Q: The target is an ArnR1-like winged helix-turn-helix domain-containing protein from a Candidatus Verstraetearchaeota archaeon: MPSEMKLTFMQKCIIKYLGQRIPKREEADKNPIPKGEVMEFTMKEMAKAKDTGIKGSAAGTARWPVMFESALKDLVKAGLVKEMKGFLSSKLTLTESGFQTYDQLIKEEQKQ

The starting binder is an antibody Fv: VH: EVQLQQSGAELVKAGASVKLSCPASGLTPDVPYSHWVKQRPEQGLEWIGRISLDTGVTKFDPKFQGKATITADTSSNTAYLQLSSLTSEDTAVYYCARSYPLFLKYWGQGTTLTVSS VL: DIQMTQSSSSFSVSLGDRVTITCKATEDIYILLAWYQQKPGSAPRLLISGASFLQTGVPSRFSGSGSGKDYTLSITSLQTEDVATYYCQQSLNDPWTFGGGTKLEIK

The two are predicted to dock like this:
Amino acid sequence: MPSEMKLTFMQKCIIKYLGQRIPKREEADKNPIPKGEVMEFTMKEMAKAKDTGIKGSAAGTARWPVMFESALKDLVKAGLVKEMKGFLSSKLTLTESGFQTYDQLIKEEQKQ
Amino acid sequence: EVQLQQSGAELVKAGASVKLSCPASGLTPDVPYSHWVKQRPEQGLEWIGRISLDTGVTKFDPKFQGKATITADTSSNTAYLQLSSLTSEDTAVYYCARSYPLFLKYWGQGTTLTVSS
Amino acid sequence: DIQMTQSSSSFSVSLGDRVTITCKATEDIYILLAWYQQKPGSAPRLLISGASFLQTGVPSRFSGSGSGKDYTLSITSLQTEDVATYYCQQSLNDPWTFGGGTKLEIK
């Protein structure tokens, strides 16, 4: 049996958002998603999770951008996300393995 | 240091149009959104809208649909606000601001617009 | 649209006072709430993000709290330089919206 991938909540948010935003997987590199857009989505999801009862988060919202960059670096190192340089900002897309991870996350949510 | 240097004060006739500019210097990494905020004399702050510098996509408060146009020149890191069909209700200070990521961290000094009859 | 209400438009205050400014949203905004300070003739300045996180250079006498729809900004031991107008603002949904502002005036 393949091992389950162990992703943080923030990393799950990154992958889910990218999978939702990229309509054609064959063209994932053609229209990558601005990193700032992904960061805003993940911070909104982090805020909702913190406010609705996920306890133990000590980090304030000002530290979430640093946590996002660390989470993203690990996703890139794992070969799930690709970071591409744009003119003023980086852009993000999913690899083939990233899309497989997205599919697994969506299936897990549907079993609820 | 990040600076938003807004264009100077404007005195324009009712019915005309005006275009305000907000060049940025001392760039912050990954600050993709430029916002515009209106403040009439002795009134509060009103969000007009924003533009993504990465995509050119805009969002507006419905109150400013048809009144305001927001554009940007990514190569010069400059955002613009154009106001059309000016009336006395458009007399205000207009601020540009940059968000990072979900709050307005960097503000210009404001541009005073006066609309004369 | 999410409306933000600051129930008091002004407070008469004295130096050294403890001041509490309130802000209420029409729906849950999940701590996606900022506080701005604006002094006459100046642009607004971000004081607090995420309901409670003080920005660099903001004195520790400022604090923010709240969740859901209800948020507060507190100033302990008011100083002369704290005389300003304070605005809350939500960034959960477009359009982004500000509260009406609360002006502090010296007695």

Where does it sit?

A: On a mostly helical surface that includes target K35, M39, E40, M43, K44, A47, K48, D51, T61 and A62, with loop residues P34, L88 and S89. Binder residues are marked HC or LC for heavy or light chain, numbered sequentially along each; unmarked residues are the target's. All structures and binding changes here are computational predictions, not measurements.

Q: With the starting design as the reference, what does HC D30K in CDR-H1 do?

A: Predicted binding is essentially unchanged. The aspartate forms a salt bridge with K35 but lies near negatively charged E69. With lysine, the pose shifts and a backbone hydrogen bond to R21 appears. Losing an attraction and a repulsion together may even out.

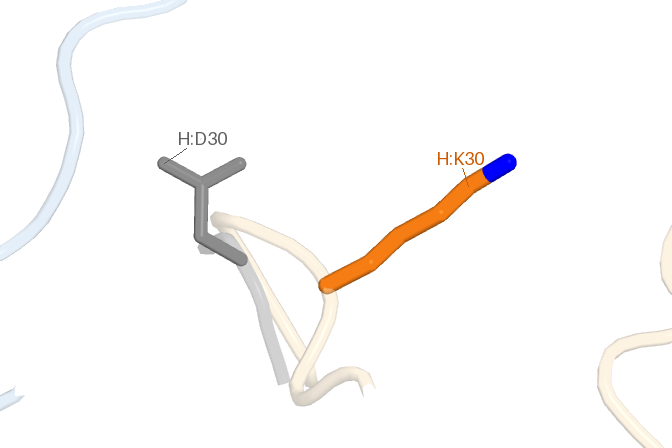
HC D30K, with the old binder overlaid on the new pose: old side chain gray, new orange, and no target residue (blue in other close-ups) near enough to draw. Throughout, dashed lines are the polar contacts of just the one model drawn; the text follows the consensus of the predictions, so the two can differ.

Q: And LC Y30A in CDR-L1?

A: Computed binding stays about level. Tyrosine lies against A47, K48 and D51, whereas alanine keeps only A47. The pose shifts, perhaps compensating: HC Y100 meets P34 and E40, and HC F103 gains a backbone hydrogen bond to E40.

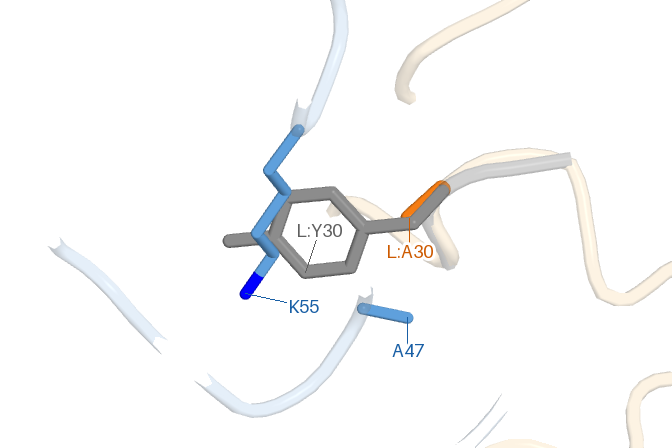
LC Y30A near target A47 and K55, with the old binder overlaid on the new pose.

Q: What about LC Y30V with LC L32G, in the same loop?

A: The pair is predicted to weaken binding. Valine only grazes T61, and glycine gives up leucine's packing against K44 and A47. New backbone hydrogen bonds to R21 and K44 in the shifted pose apparently cannot replace the lost side-chain surface.

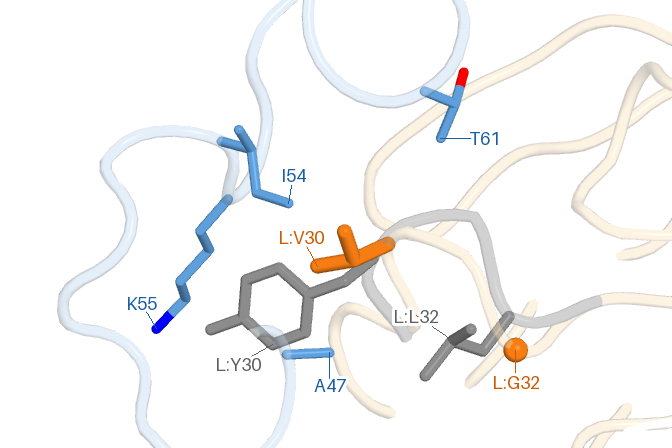
LC Y30V and LC L32G near target A47, I54, K55 and T61, with the old binder overlaid on the new pose.

Q: How does HC S99K in CDR-H3 fare with LC Y30L?

A: Computed binding goes down sharply. The serine has no stable target contact, while the tyrosine covers A47, K48 and D51. The variant cannot be placed reliably, so contacts do not reveal which mutation is responsible.

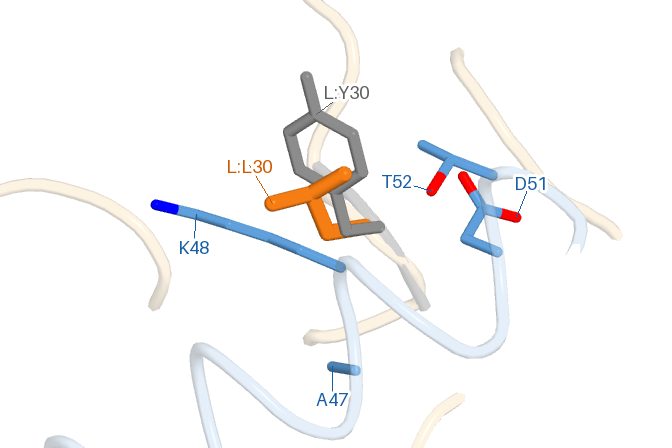
LC Y30L, overlaid on the reference pose, near target A47, K48, D51 and T52.

Q: And HC D54E in CDR-H2 with LC L92D in CDR-L3?

A: Predicted binding is greatly reduced. In the reference, HC D54 touches P34 and hydrogen-bonds to S89, and LC L92 makes a backbone hydrogen bond to K44. A longer acid or a new charge might disturb these, but the variant's pose is too uncertain to tell.

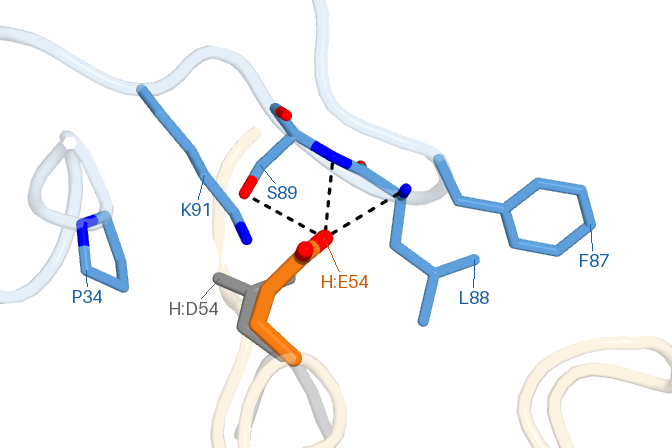
HC D54E near target P34, F87, L88, S89 and K91.

Q: What happens with HC L102F in CDR-H3 plus LC L32A?

A: This variant is predicted to weaken binding severely, and it has no dependable pose. The original leucines both meet K44, with HC L102 also against E40 and LC L32 against A47. Enlarging one while shrinking the other may spoil that fit.

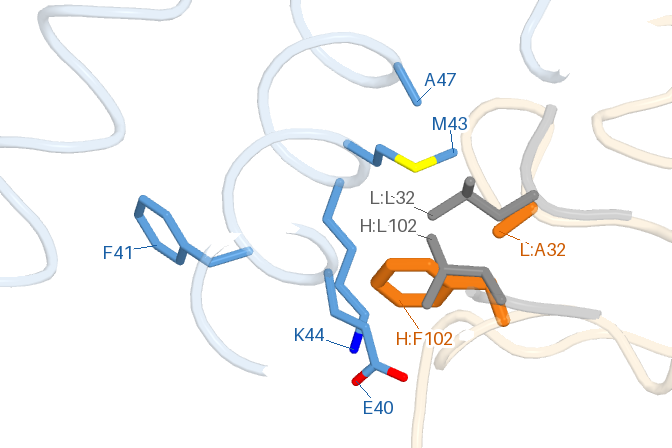
HC L102F and LC L32A, overlaid on the reference pose, near target E40, M43, K44 and A47.

Q: What about LC L92W alone?

A: Predicted binding is improved, and this variant becomes the reference. The backbone hydrogen bond to K44 stays, and tryptophan adds packing against K44 and K48. A broad aromatic ring suits long, positively charged lysine side chains, which plausibly explains the gain.

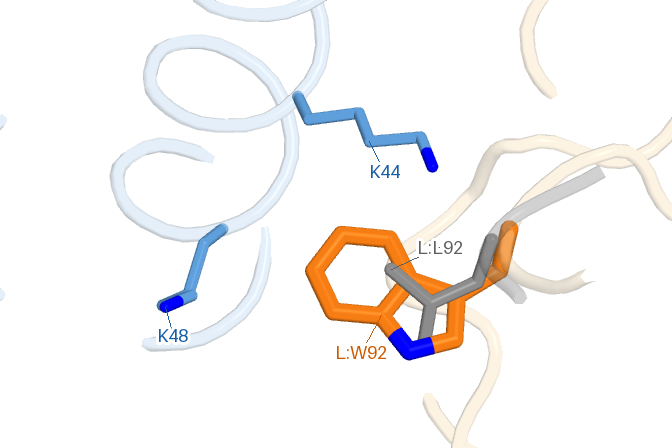
LC L92W beside target K44 and K48.

Q: What does HC P101A in CDR-H3 do?

A: Computed binding drops steeply. Proline nestles against nonpolar M39, M43 and P65. With alanine the pose is different, the residue instead touching F41 and making a backbone hydrogen bond to E40. Proline's ring probably both fills the nonpolar patch and shapes the loop.

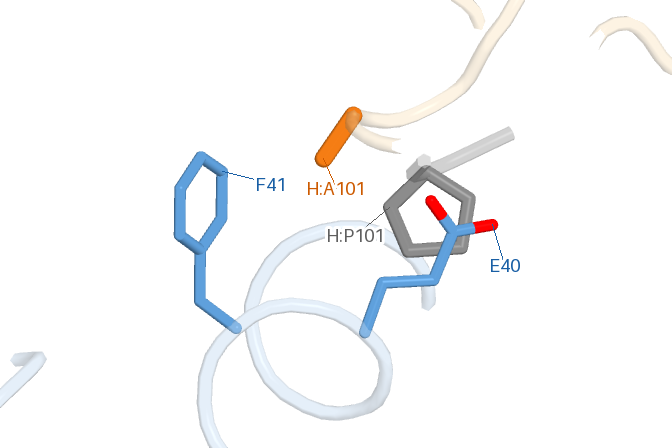
HC P101A near target E40 and F41, with the old binder overlaid on the new pose.

Q: And HC L102R with LC I31S in CDR-L1?

A: Predicted binding is reduced. Arginine keeps leucine's contacts with E40 and M43 and adds a salt bridge to E40, but brings positive charge near K44. Serine loses isoleucine's packing against A47, K50 and D51, and LC L32 parts from K44. These costs seem to outweigh new contacts elsewhere with E40, G60 and W64.

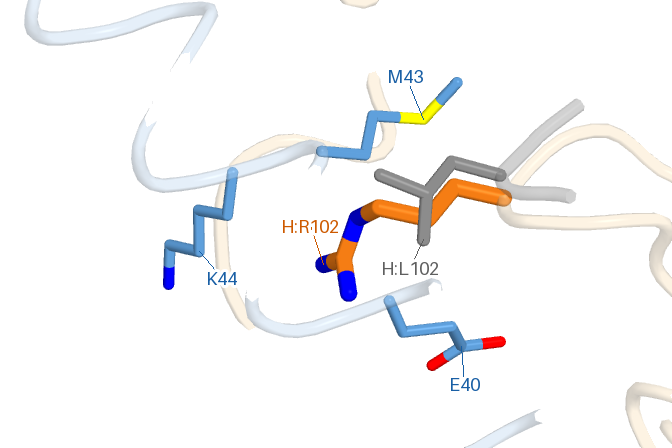
HC L102R beside target E40, M43 and K44.

Q: How about LC I31V with LC L32E?

A: Computed binding falls a long way, leaving no trustworthy pose. Both original side chains lie against the helix around A47. Shortening one and charging the other may break up this nonpolar contact, though their effects cannot be separated.

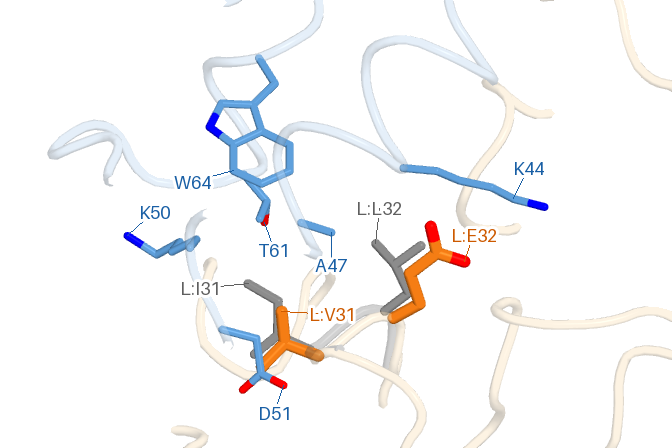
LC I31V and LC L32E, overlaid on the reference pose, near target K44, A47, K50 and D51.

Q: And LC L32Y by itself?

A: It is predicted to weaken binding greatly. Leucine fits against K44 and A47; tyrosine yields no reliable placement and may be too bulky. Glycine, alanine and glutamate here also accompany predicted losses, consistent with a need for leucine's size and shape.

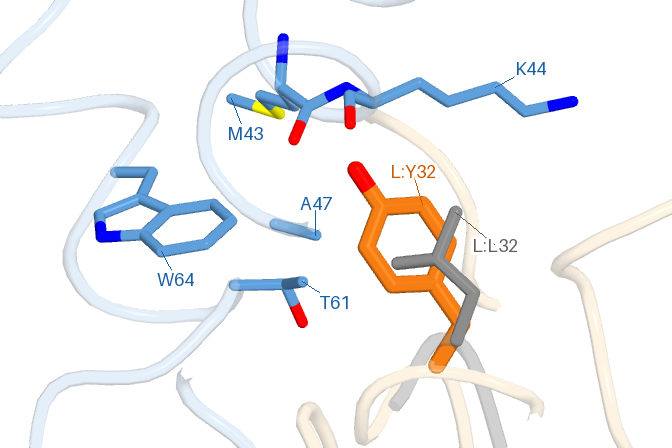
LC L32Y near target M43, K44, A47, T61 and W64.

Q: What does LC Y30F do?

A: Predicted binding hardly moves. The ring still meets K48 and D51 and trades A47 for T52, while HC D54 loses its contact with P34 and HC P101 with M39. The hydroxyl appears dispensable, but the reference keeps tyrosine.

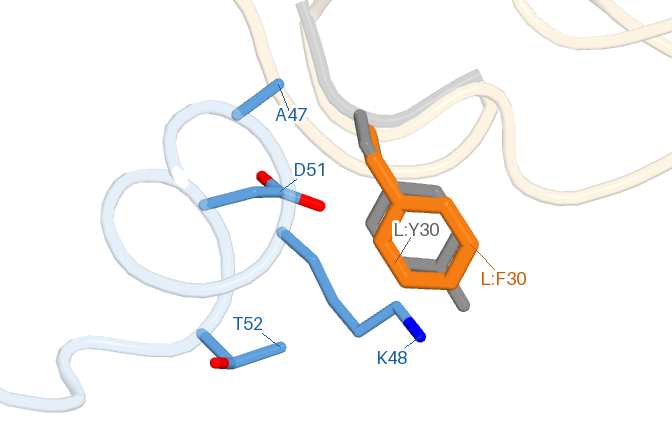
LC Y30F beside target A47, K48, D51 and T52.

Q: What about LC G50N in CDR-L2?

A: Computed binding goes up, so the mutation joins LC L92W in the reference. Glycine's backbone hydrogen bond to T61 gives way to asparagine packing against that residue, and HC Y33 gains contact with E40. A modest polar side chain may fill spare room beside the threonine.

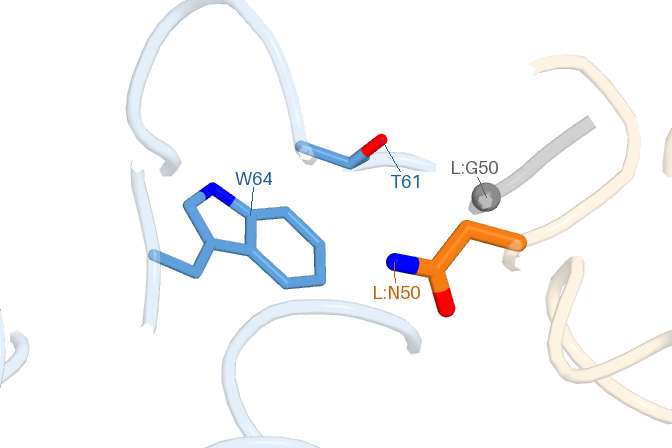
LC G50N near target T61 and W64.

Q: And LC F53D in CDR-L2 with LC N93S in CDR-L3?

A: Together they are predicted to strengthen binding, and both are carried forward. Phenylalanine only rests on A62; aspartate touches T61 and A62 and hydrogen-bonds to T61 and the backbone of A62. LC position 93 has no lasting target contact either way. The new hydrogen bonds are a plausible cause, but neither mutation is tested alone.

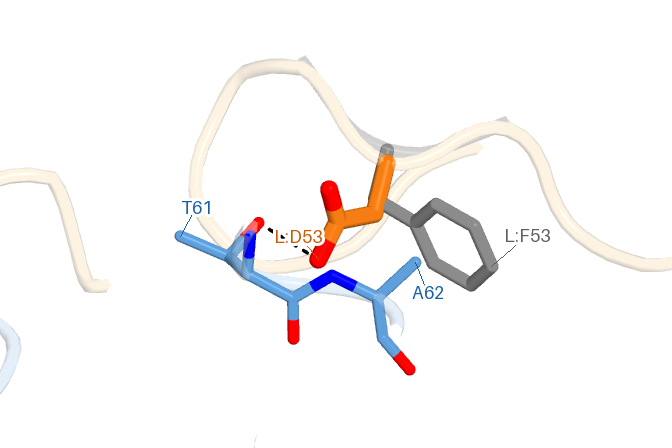
LC F53D beside target T61 and A62.

Q: How does HC L53F in CDR-H2 fare?

A: Predicted binding is about the same, so leucine stays. Either side chain leans on L88, while the variant loses the contacts of HC Y33 with E40 and framework HC T74 with L88. The larger hydrophobic group seems to add nothing overall.

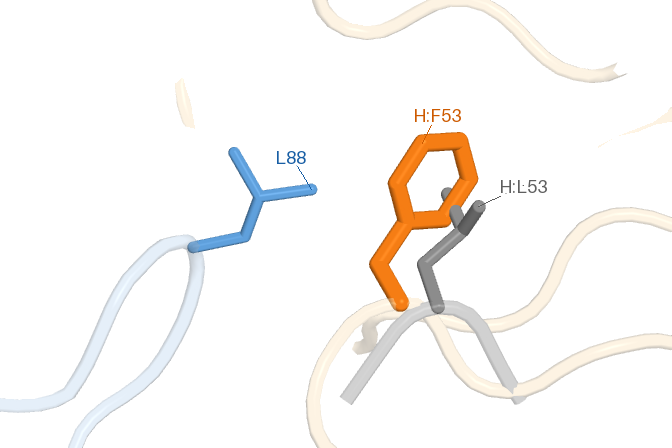
HC L53F beside target L88.

Q: What if HC L53F comes with the reversion LC N50G?

A: Computed binding goes down. Phenylalanine still meets L88, but glycine scarcely reaches T61. LC D53 slips from A62 toward G60 and the backbone of T61, and LC S49 gains a hydrogen bond to T61. Since HC L53F alone is neutral, the loss points to the asparagine, which may help position CDR-L2.

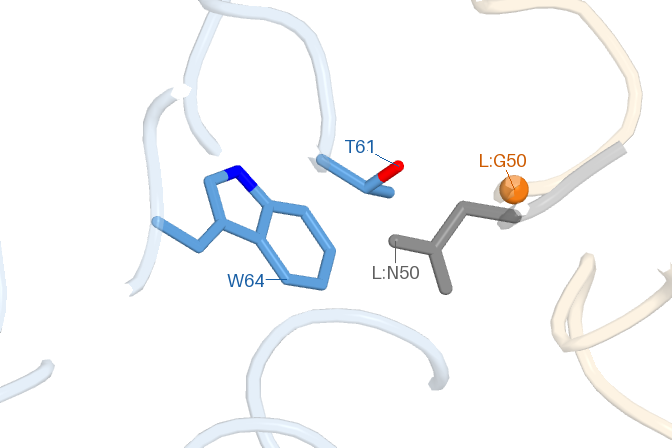
LC N50G near target T61 and W64.

Q: And HC D30K on the current reference?

A: There is no appreciable change in predicted binding, and aspartate stays. Lysine makes no persistent target contact, giving up both the K35 salt bridge and the repulsion from E69, which again may cancel. HC Y33 also leaves E40.

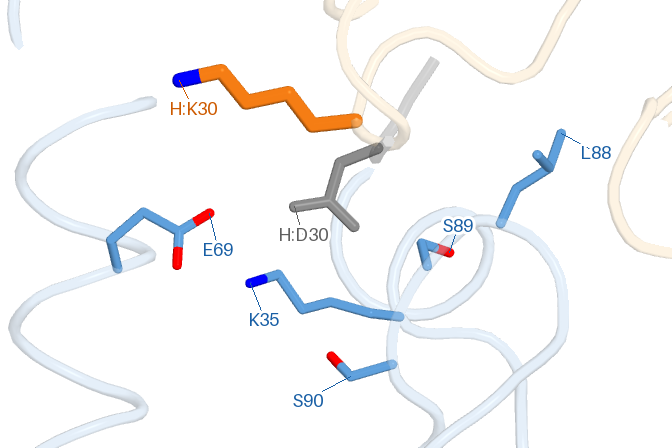
HC D30K near target K35, E69, L88, S89 and S90.

Q: Which design comes out best overall?

A: The one carrying LC G50N, LC F53D, LC L92W and LC N93S. Its predicted binding is greatly improved over the start, and its interface is modelled with confidence.

Its sequence is: VH: EVQLQQSGAELVKAGASVKLSCPASGLTPDVPYSHWVKQRPEQGLEWIGRISLDTGVTKFDPKFQGKATITADTSSNTAYLQLSSLTSEDTAVYYCARSYPLFLKYWGQGTTLTVSS VL: DIQMTQSSSSFSVSLGDRVTITCKATEDIYILLAWYQQKPGSAPRLLISNASDLQTGVPSRFSGSGSGKDYTLSITSLQTEDVATYYCQQSWSDPWTFGGGTKLEIK

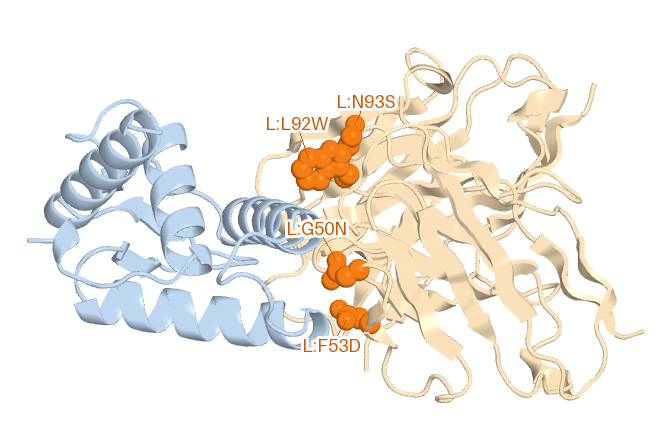
The whole final complex, with the target pale blue, the binder pale orange and side chains that differ from the start as orange spheres.

Q: So what does this target want from a binder?

A: The predictions favor closely fitted nonpolar side chains along the helix from M39 to D51: proline at HC 101 against the methionines, leucines at HC 102 and LC 32 around K44, and isoleucine at LC 31 by A47. Single mutations support HC P101 and LC L32; the evidence for the other two comes from pairs.

Around that core, they favor tryptophan at LC 92 against K44 and K48, and polar residues facing T61 and A62: asparagine at LC 50 and probably aspartate at LC 53. HC 30, HC 53 and LC 30 tolerate the single mutations tried.

They argue against replacing HC P101 with alanine, altering LC L32 or returning LC 50 to glycine and, less specifically, against HC D54E with LC L92D or HC S99K with LC Y30L. Added charge near the core also calls for caution: E40 and K44 lie close together, so a side chain attracted to one can be repelled by the other.